Side-chain changes in a minibinder modelled against MutT

A tryptophan in a loop, followed directly by two arginines, marks this site on the DNA mismatch repair protein MutT from Actinomycetes. Nearby lie a patch of nonpolar strand residues and several acidic side chains.

The target sequence is: MSSMIATDRRGNHLVSLETASPEELNAAAAHTRCPLALVVLVDGATGDVLFGLNTWRREYELPGGIVERGESFVEAARRELEEETGIRIDTLDLLGYARFTLTDPNRSELGAVYFAKVVNEHATASDEMLQFVWRRPLSESNFTISILDDAIAEWAARSGEATS

The starting minibinder, 73 residues long, is: MDVLEKYKDNPHIKNYKEIAKKIRELAEKGDYEGINKLSHKRAFELNQKGIFSFRSEFAEFEKFLKQLKKEVQ

Folding the sequences together gives this model.
Amino acid sequence: MSSMIATDRRGNHLVSLETASPEELNAAAAHTRCPLALVVLVDGATGDVLFGLNTWRREYELPGGIVERGESFVEAARRELEEETGIRIDTLDLLGYARFTLTDPNRSELGAVYFAKVVNEHATASDEMLQFVWRRPLSESNFTISILDDAIAEWAARSGEATS
Amino acid sequence: MDVLEKYKDNPHIKNYKEIAKKIRELAEKGDYEGINKLSHKRAFELNQKGIFSFRSEFAEFEKFLKQLKKEVQ
């Protein structure tokens, strides 16, 4: 497959976005490393998605992080969301997973993608995320957004609305 | 157990070893403010230089730094 959804400045490709049950995610993860759990929070009133300014990469990204030893994907998603934003959500729904082809080293990885629709949530700065914005995915902005995360956010917001 | 052992097979282990040496030297001097400043500066530099091509690799490096800082403090 030569087509891809997005490519960042480092040559990393978002290859596909696939809806999946937890069982389907686990099956995919058995064949391709899935170290990340990502969270798309959608404001129910506006449709905007929460992005946070990452301390180290100095770009706006989806909340999320590495799945820890002995931790399920949903546990990682919930933990990282709270650590990075202060937002606690008990009912994160798995939408599916992103498939990446990455550089340096050349490899494939997956990222689990979780979704929740929220109202009146306020993110609080943390060591990992300094500032936050609620915005429509793929909209123009005067700040740097992770192009891969923006594409994931757009897909998740659209997919989550279709199933809610 | 030495925190570096957990990461011995990481493709970026050279960068892990380099910062661990510097952090441990600062800890021997009791310069914990220096440890925090160096950790922040090096994490930012490595990310901006593209040493870690993707957020999952950088997240592992961040996790390593936190573990190392706990070990020396």

All structures and outcomes here are computed: prediction, not experiment, decides each comparison. Each variant is made from the working design, the best so far, and ranked against it. Every change is in the binder.

The first variant combines H40N in helix 3 with F58Y in helix 4. Both original residues rest against target W56. In predicted binding, the variant ties with the starting design, which is retained. Binder N40 only grazes W56 and Y58 lies against target R57, so this rearrangement around the tryptophan appears tolerable.

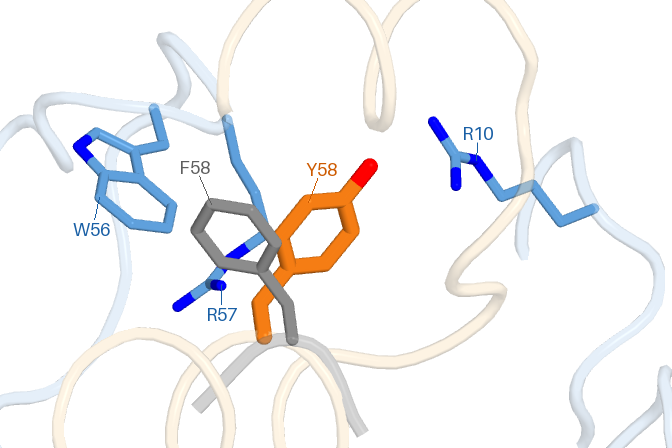
F58Y is shown with target R10, W56 and R57, with the old side chain gray, the new one orange and target residues blue. Dashes in these pictures mark polar contacts in a single prediction; the text goes by what most predictions agree on, which may be fewer bonds.

E62K replaces a helix 4 glutamate that touches and hydrogen-bonds to target W56 while lying near the acidic target E128. The model predicts improved binding, and E62K enters the working design. Binder K62 stays against W56 and forms a salt bridge with E128, while binder E60 gains one with target R33. Relief of charge repulsion probably outweighs the lost hydrogen bond.

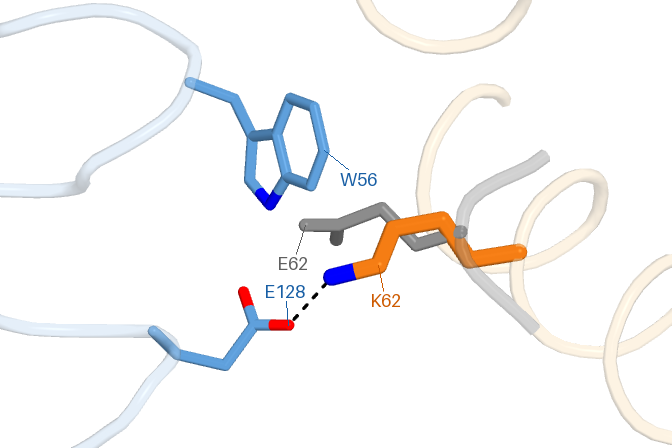
E62K is shown with target W56 and E128.

F54M alters the binder loop between helices 3 and 4, where the phenylalanine sits against target L36, F100 and L102. Once it is made, the predicted interaction is severely undermined. The model cannot place this variant reliably, so its contacts are unknown. Flexible methionine may be a poor substitute for a broad, rigid ring on this nonpolar patch.

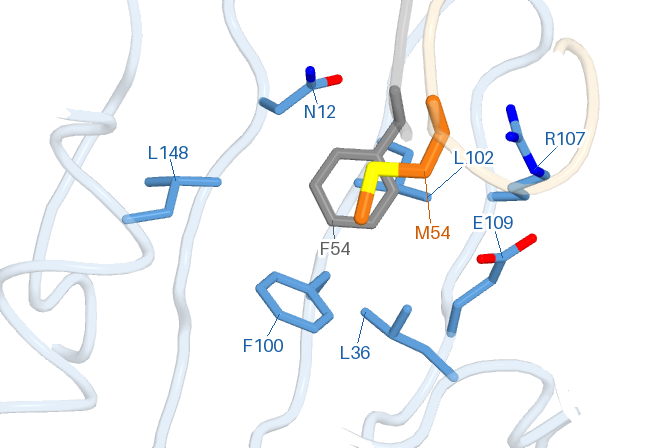
F54M is shown with target residues including L36, F100 and L102.

S53D and F54S change that phenylalanine together with the adjacent serine, which hydrogen-bonds to target N12 and the backbone of target T103. Should both be adopted, the target is expected to be held more weakly. Binder D53 pairs with target R10 but approaches the acidic D104, and binder S54 retains only L102 of the target's nonpolar patch. The binder shifts, taking its H40 and A43 off target W56. Lost nonpolar contact and charge repulsion could both contribute.

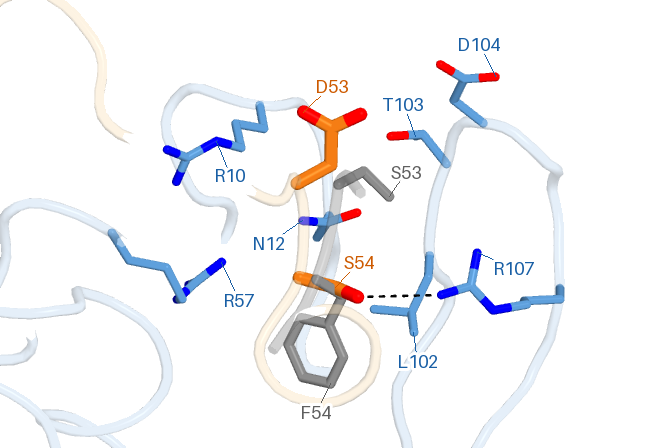
S53D and F54S are shown with target residues including R10, L102 and D104.

S56N enlarges a helix 4 serine that touches target L36 and hydrogen-bonds to target E109. In predicted binding, the advantage goes to the working design. Asparagine keeps the bond to E109 but leans on target I66 instead of L36, and binder E60 loses its salt bridge with target R33. The smaller side chain probably fits this space better.

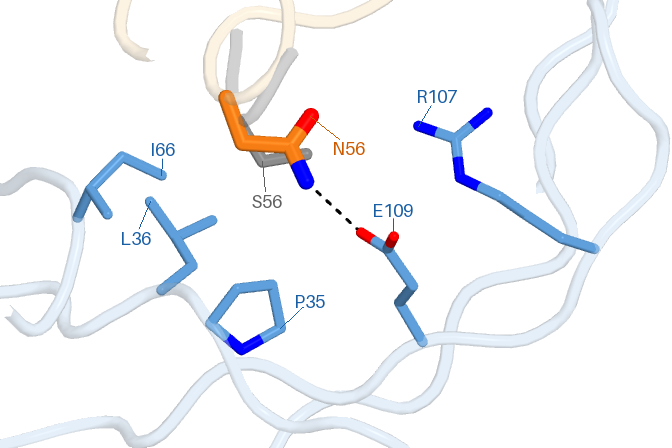
S56N is shown with target P35, L36, I66, R107 and E109.

S53L puts leucine in place of the loop serine that bonds to target N12 and T103. The model reports greatly impaired binding and finds no dependable arrangement of the complex. Leucine is bulkier and has no hydroxyl to offer the target backbone, and either property could unsettle the loop.

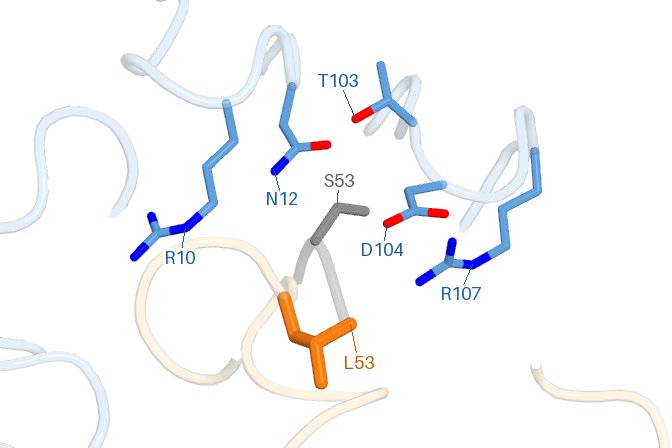
S53L is shown with target R10, N12, T103, D104 and R107.

F44Y and F58Y add hydroxyls to two binder rings, the first at the fringe of target W56 and the second resting on it. With both made, the modelled interaction is weakened. Binder Y44 finds no lasting contact, and Y58 again lies against target R57. Drawing both rings away from W56 may be the cost, although their effects are not separated.

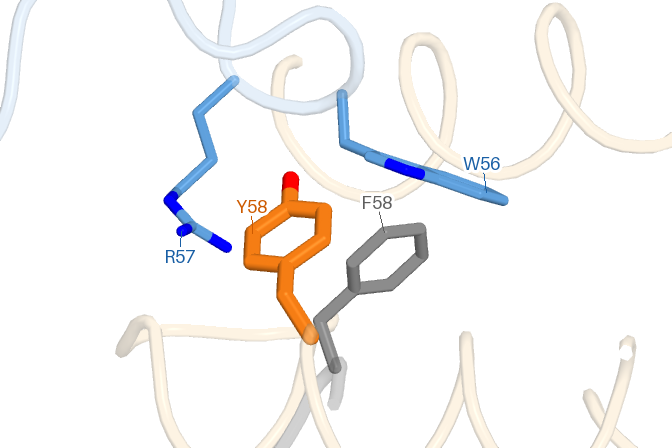
F58Y is shown with target W56 and R57.

K63H replaces a helix 4 lysine that only brushes the target stretch from I66 to R69. If it is adopted, the target is predicted to be held more tightly, so K63H joins the working design. The histidine settles against target I66 and E68 and hydrogen-bonds to E68, which also gains a salt bridge with binder K66. A compact polar ring seems to engage this surface better than a long, mobile chain.

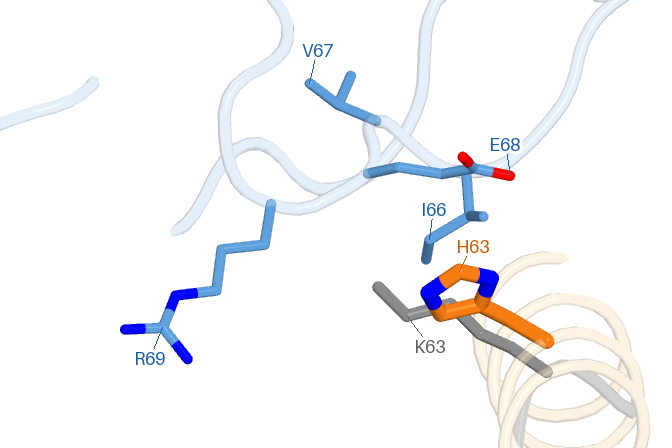
K63H is shown with target I66, V67, E68 and R69.

H63N exchanges that histidine, with its contacts to target I66 and E68, for asparagine. Between the two, computed binding favors the working design. Binder N63 hardly reaches E68, suggesting that a polar group is insufficient here without the reach and surface of the ring.

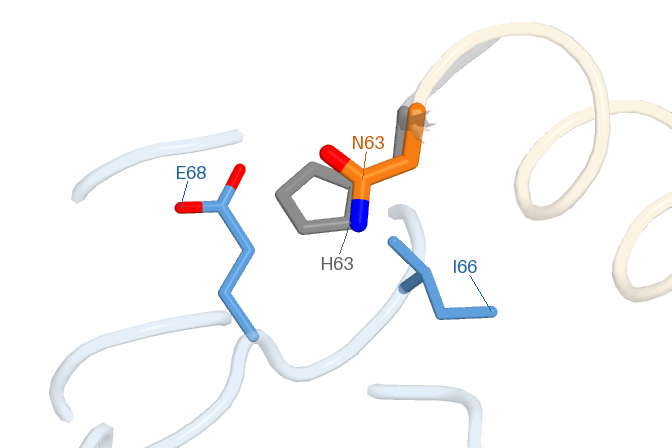
H63N is shown with target I66 and E68.

A43L and A59E enlarge two alanines, one in helix 3 against target W56 and one in helix 4 just touching target I66. The model predicts greatly improved binding, and both changes are carried forward. Binder L43 stays on W56, binder E59 reaches target L36 and G65, and new hydrogen bonds join binder H40 to W56 and binder S53 to the backbone of target D104. Better filling of the interface is a plausible cause, but neither change can be credited alone, and E59 sits near like charges on target E61, E80 and E84.

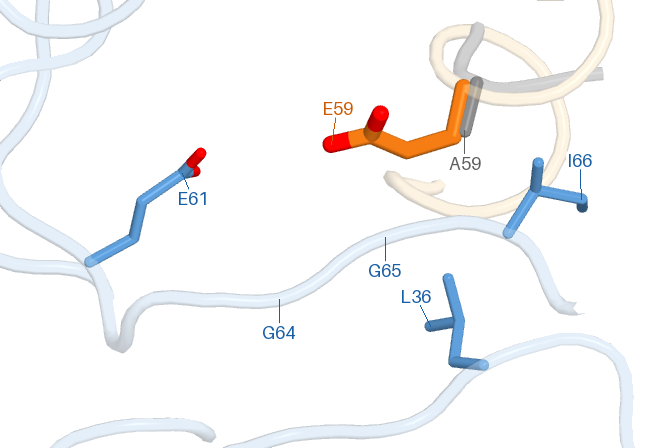
A59E is shown with target L36, E61, G64, G65 and I66.

F44V is paired with H63N. Binder F44 now contacts target W56 and R58, while H63 engages target I66 and E68. Once both changes are made, the predicted interaction is badly undermined. Valine retains only W56, asparagine scarcely meets E68, and binder H40 loses its hydrogen bond to W56. H63N was unfavorable alone in the previous working design, and the larger loss here suggests that shrinking position 44 adds a cost.

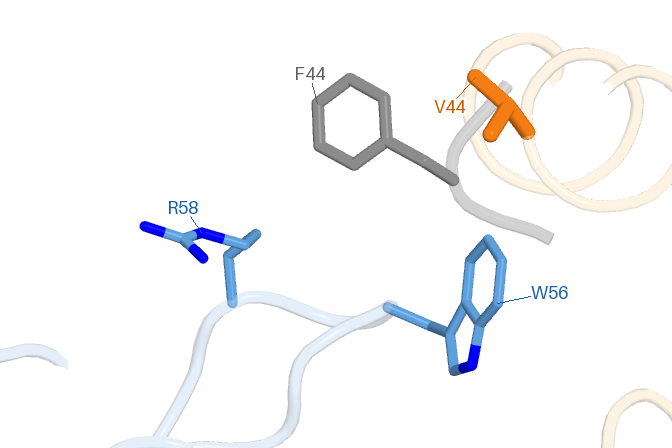
F44V is shown with target W56 and R58.

E57L and K66Y remove two charges from helix 4, where the glutamate forms a salt bridge with target R107 and the lysine with target E83 and E128. Should they be adopted, a weaker hold on the target is expected. Leucine still touches R107 but cannot pair with its charge, and tyrosine has no persistent partner. The missing salt bridges probably contribute, in unknown shares.

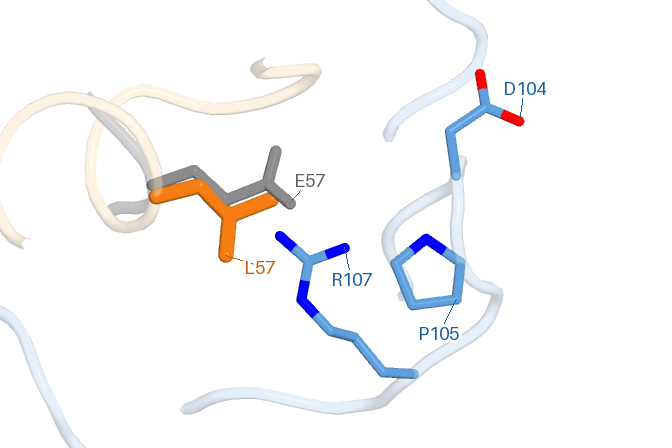
E57L is shown with target D104, P105 and R107.

S53E and F58I replace the serine bonded to target N12, T103 and D104 and the ring lying on target W56 and R57. In predicted binding, the working design has a large advantage. Binder E53 gains a salt bridge with target R10, but gives up the bonds to the T103 and D104 backbone and brings its charge near D104. Binder I58 keeps only W56. The new ion pair apparently cannot offset these combined losses.

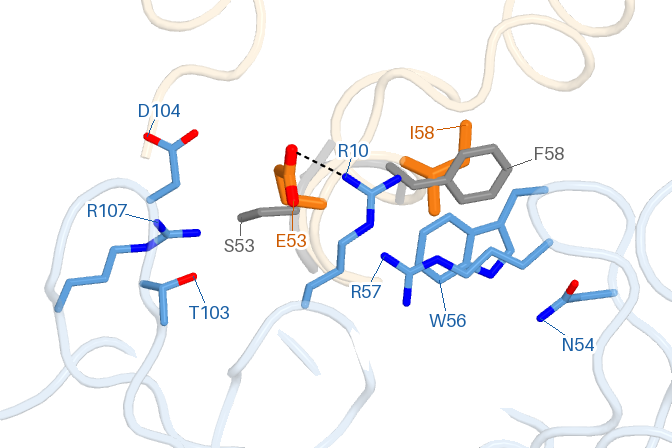
S53E and F58I are shown with target residues including R10, W56, R57, T103 and D104.

S53A removes the hydroxyl of the same serine, and R55D reverses a charge at the start of helix 4. The arginine forms salt bridges with target E61 and D149 and hydrogen-bonds to the backbone of target L62 and G64. The model returns severely impaired binding, with no trustworthy placement of the binder. Aspartate would probably be repelled by these acidic residues, though the missing hydroxyl may also matter.

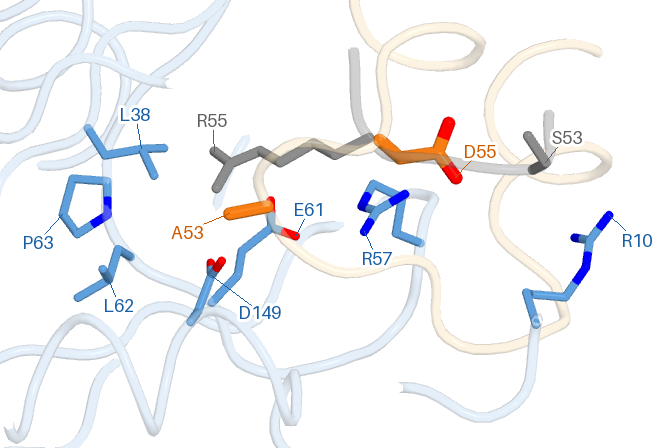
S53A and R55D, laid onto the earlier design's pose, are shown with target residues including R10, E61, L62 and D149.

E60P substitutes proline for the helix 4 glutamate paired with target R33. With this change, the computed interaction is sharply weakened. Proline touches target I66, the salt bridge disappears, and binder R55 no longer lies against target R57 and E61. Because proline lacks a backbone amide hydrogen, it may also distort the helix that carries much of the interface.

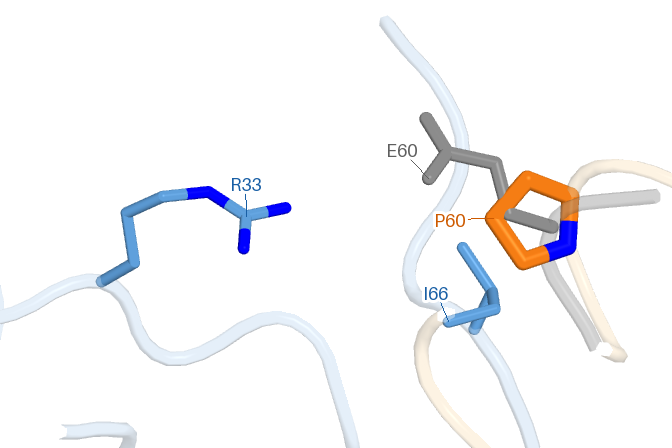
E60P is shown with target R33 and I66.

R55D by itself replaces the arginine that engages target E61, D149 and the backbone of L62 and G64. Were it adopted, the target would be held far more weakly, according to the prediction. No reliable complex emerges. This change alone therefore suffices for a large loss, most likely because a short acidic side chain faces a site suited to a long, positive hydrogen-bond donor.

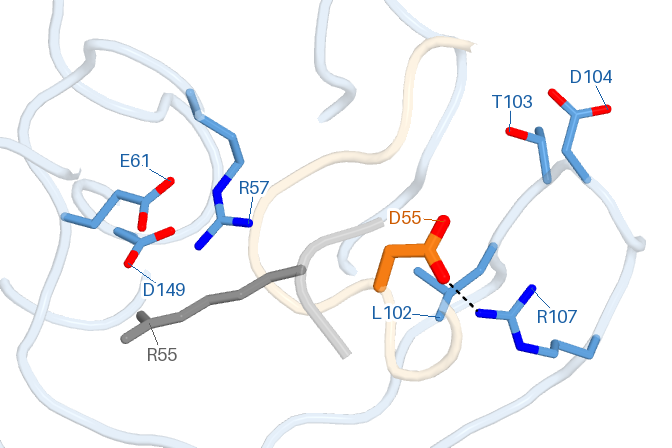
R55D is shown with target residues including R57, E61 and D149.

K62Y replaces the lysine that rests on target W56 and pairs with target E128. Predicted binding comes out about even, and the working design keeps its lysine. Tyrosine contacts both residues without a salt bridge. This suggests that the earlier gain from E62K owes more to removing a negative charge than to adding a positive one.

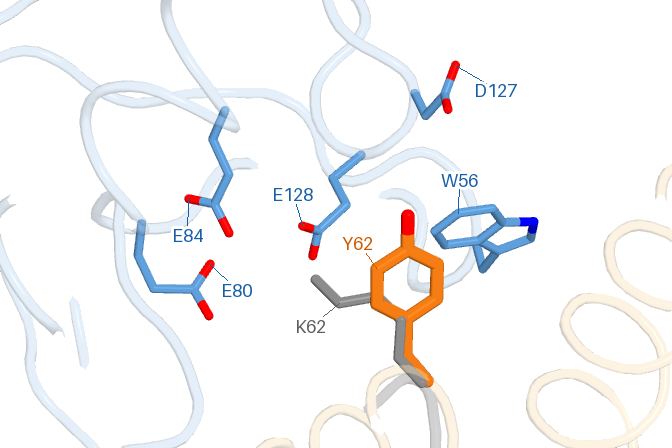
K62Y is shown with target W56, E80, E84, D127 and E128.

F54L and F58E replace two binder rings, the first against target N12, L36, F100 and L102 and the second against target W56 and R57. The model predicts much poorer binding. Binder L54 loses L36 and touches target E109, while E58 forms a salt bridge with R57 but leaves W56. Binder S53 also loses its bonds to the backbone of target T103 and D104. Reduced aromatic contact is a likely cause, though it cannot be assigned to one position.

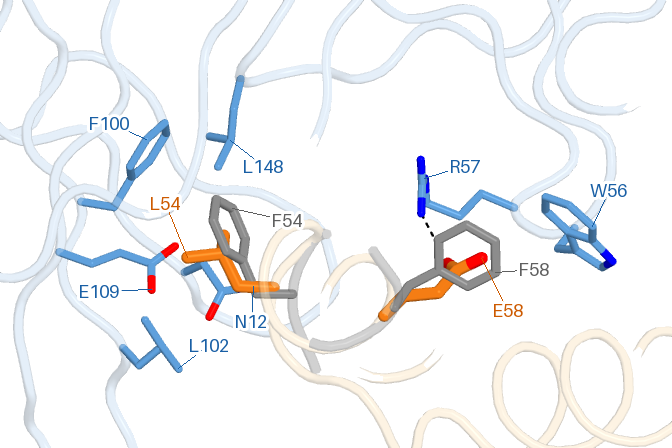
F54L and F58E are shown with target residues including W56, R57, F100 and L102.

The best design overall carries A43L, A59E, E62K and K63H. Its predicted binding is far better than that of the starting design, and its interface is modelled with confidence.

Its sequence is: MDVLEKYKDNPHIKNYKEIAKKIRELAEKGDYEGINKLSHKRLFELNQKGIFSFRSEFEEFKHFLKQLKKEVQ

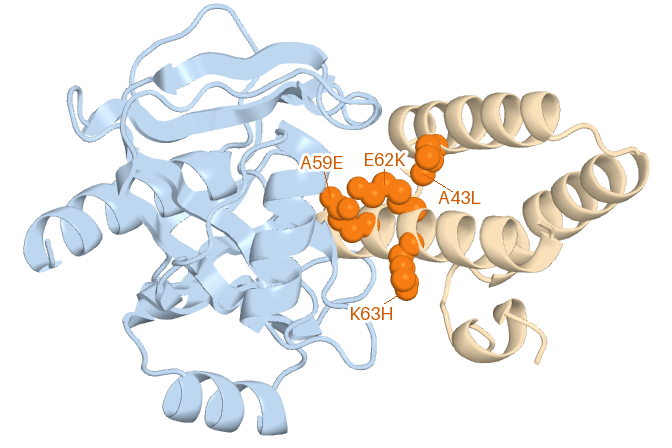
The whole final complex is shown with the target pale blue, the binder pale orange and the side chains that differ from the start as orange spheres.

The predictions favor an interface centered on binder positions 53 to 55: a small serine to hydrogen-bond to the target backbone at T103 and D104, a phenylalanine to cover target L36, F100 and L102, and an arginine to reach target E61 and D149. Around target W56 they favor nonpolar bulk, supplied by binder L43, F44 and F58, although the benefit of L43 is seen only together with E59. Along binder helix 4, they favor serine at 56, lysine or tyrosine at 62 and histidine at 63, with E57, E60 and K66 facing opposite charges on the target.

In the binder, the predictions argue against acidic residues at 55 or 62, leucine at 53, methionine at 54, asparagine at 56 or 63, and proline at 60. Combined changes also warn against acidic residues at 53, against giving up the rings at 44, 54 or 58, and against removing the charges at 57 and 66 together. On this target, a new salt bridge is not expected to repay the combined loss of aromatic contact and hydrogen bonds to the backbone.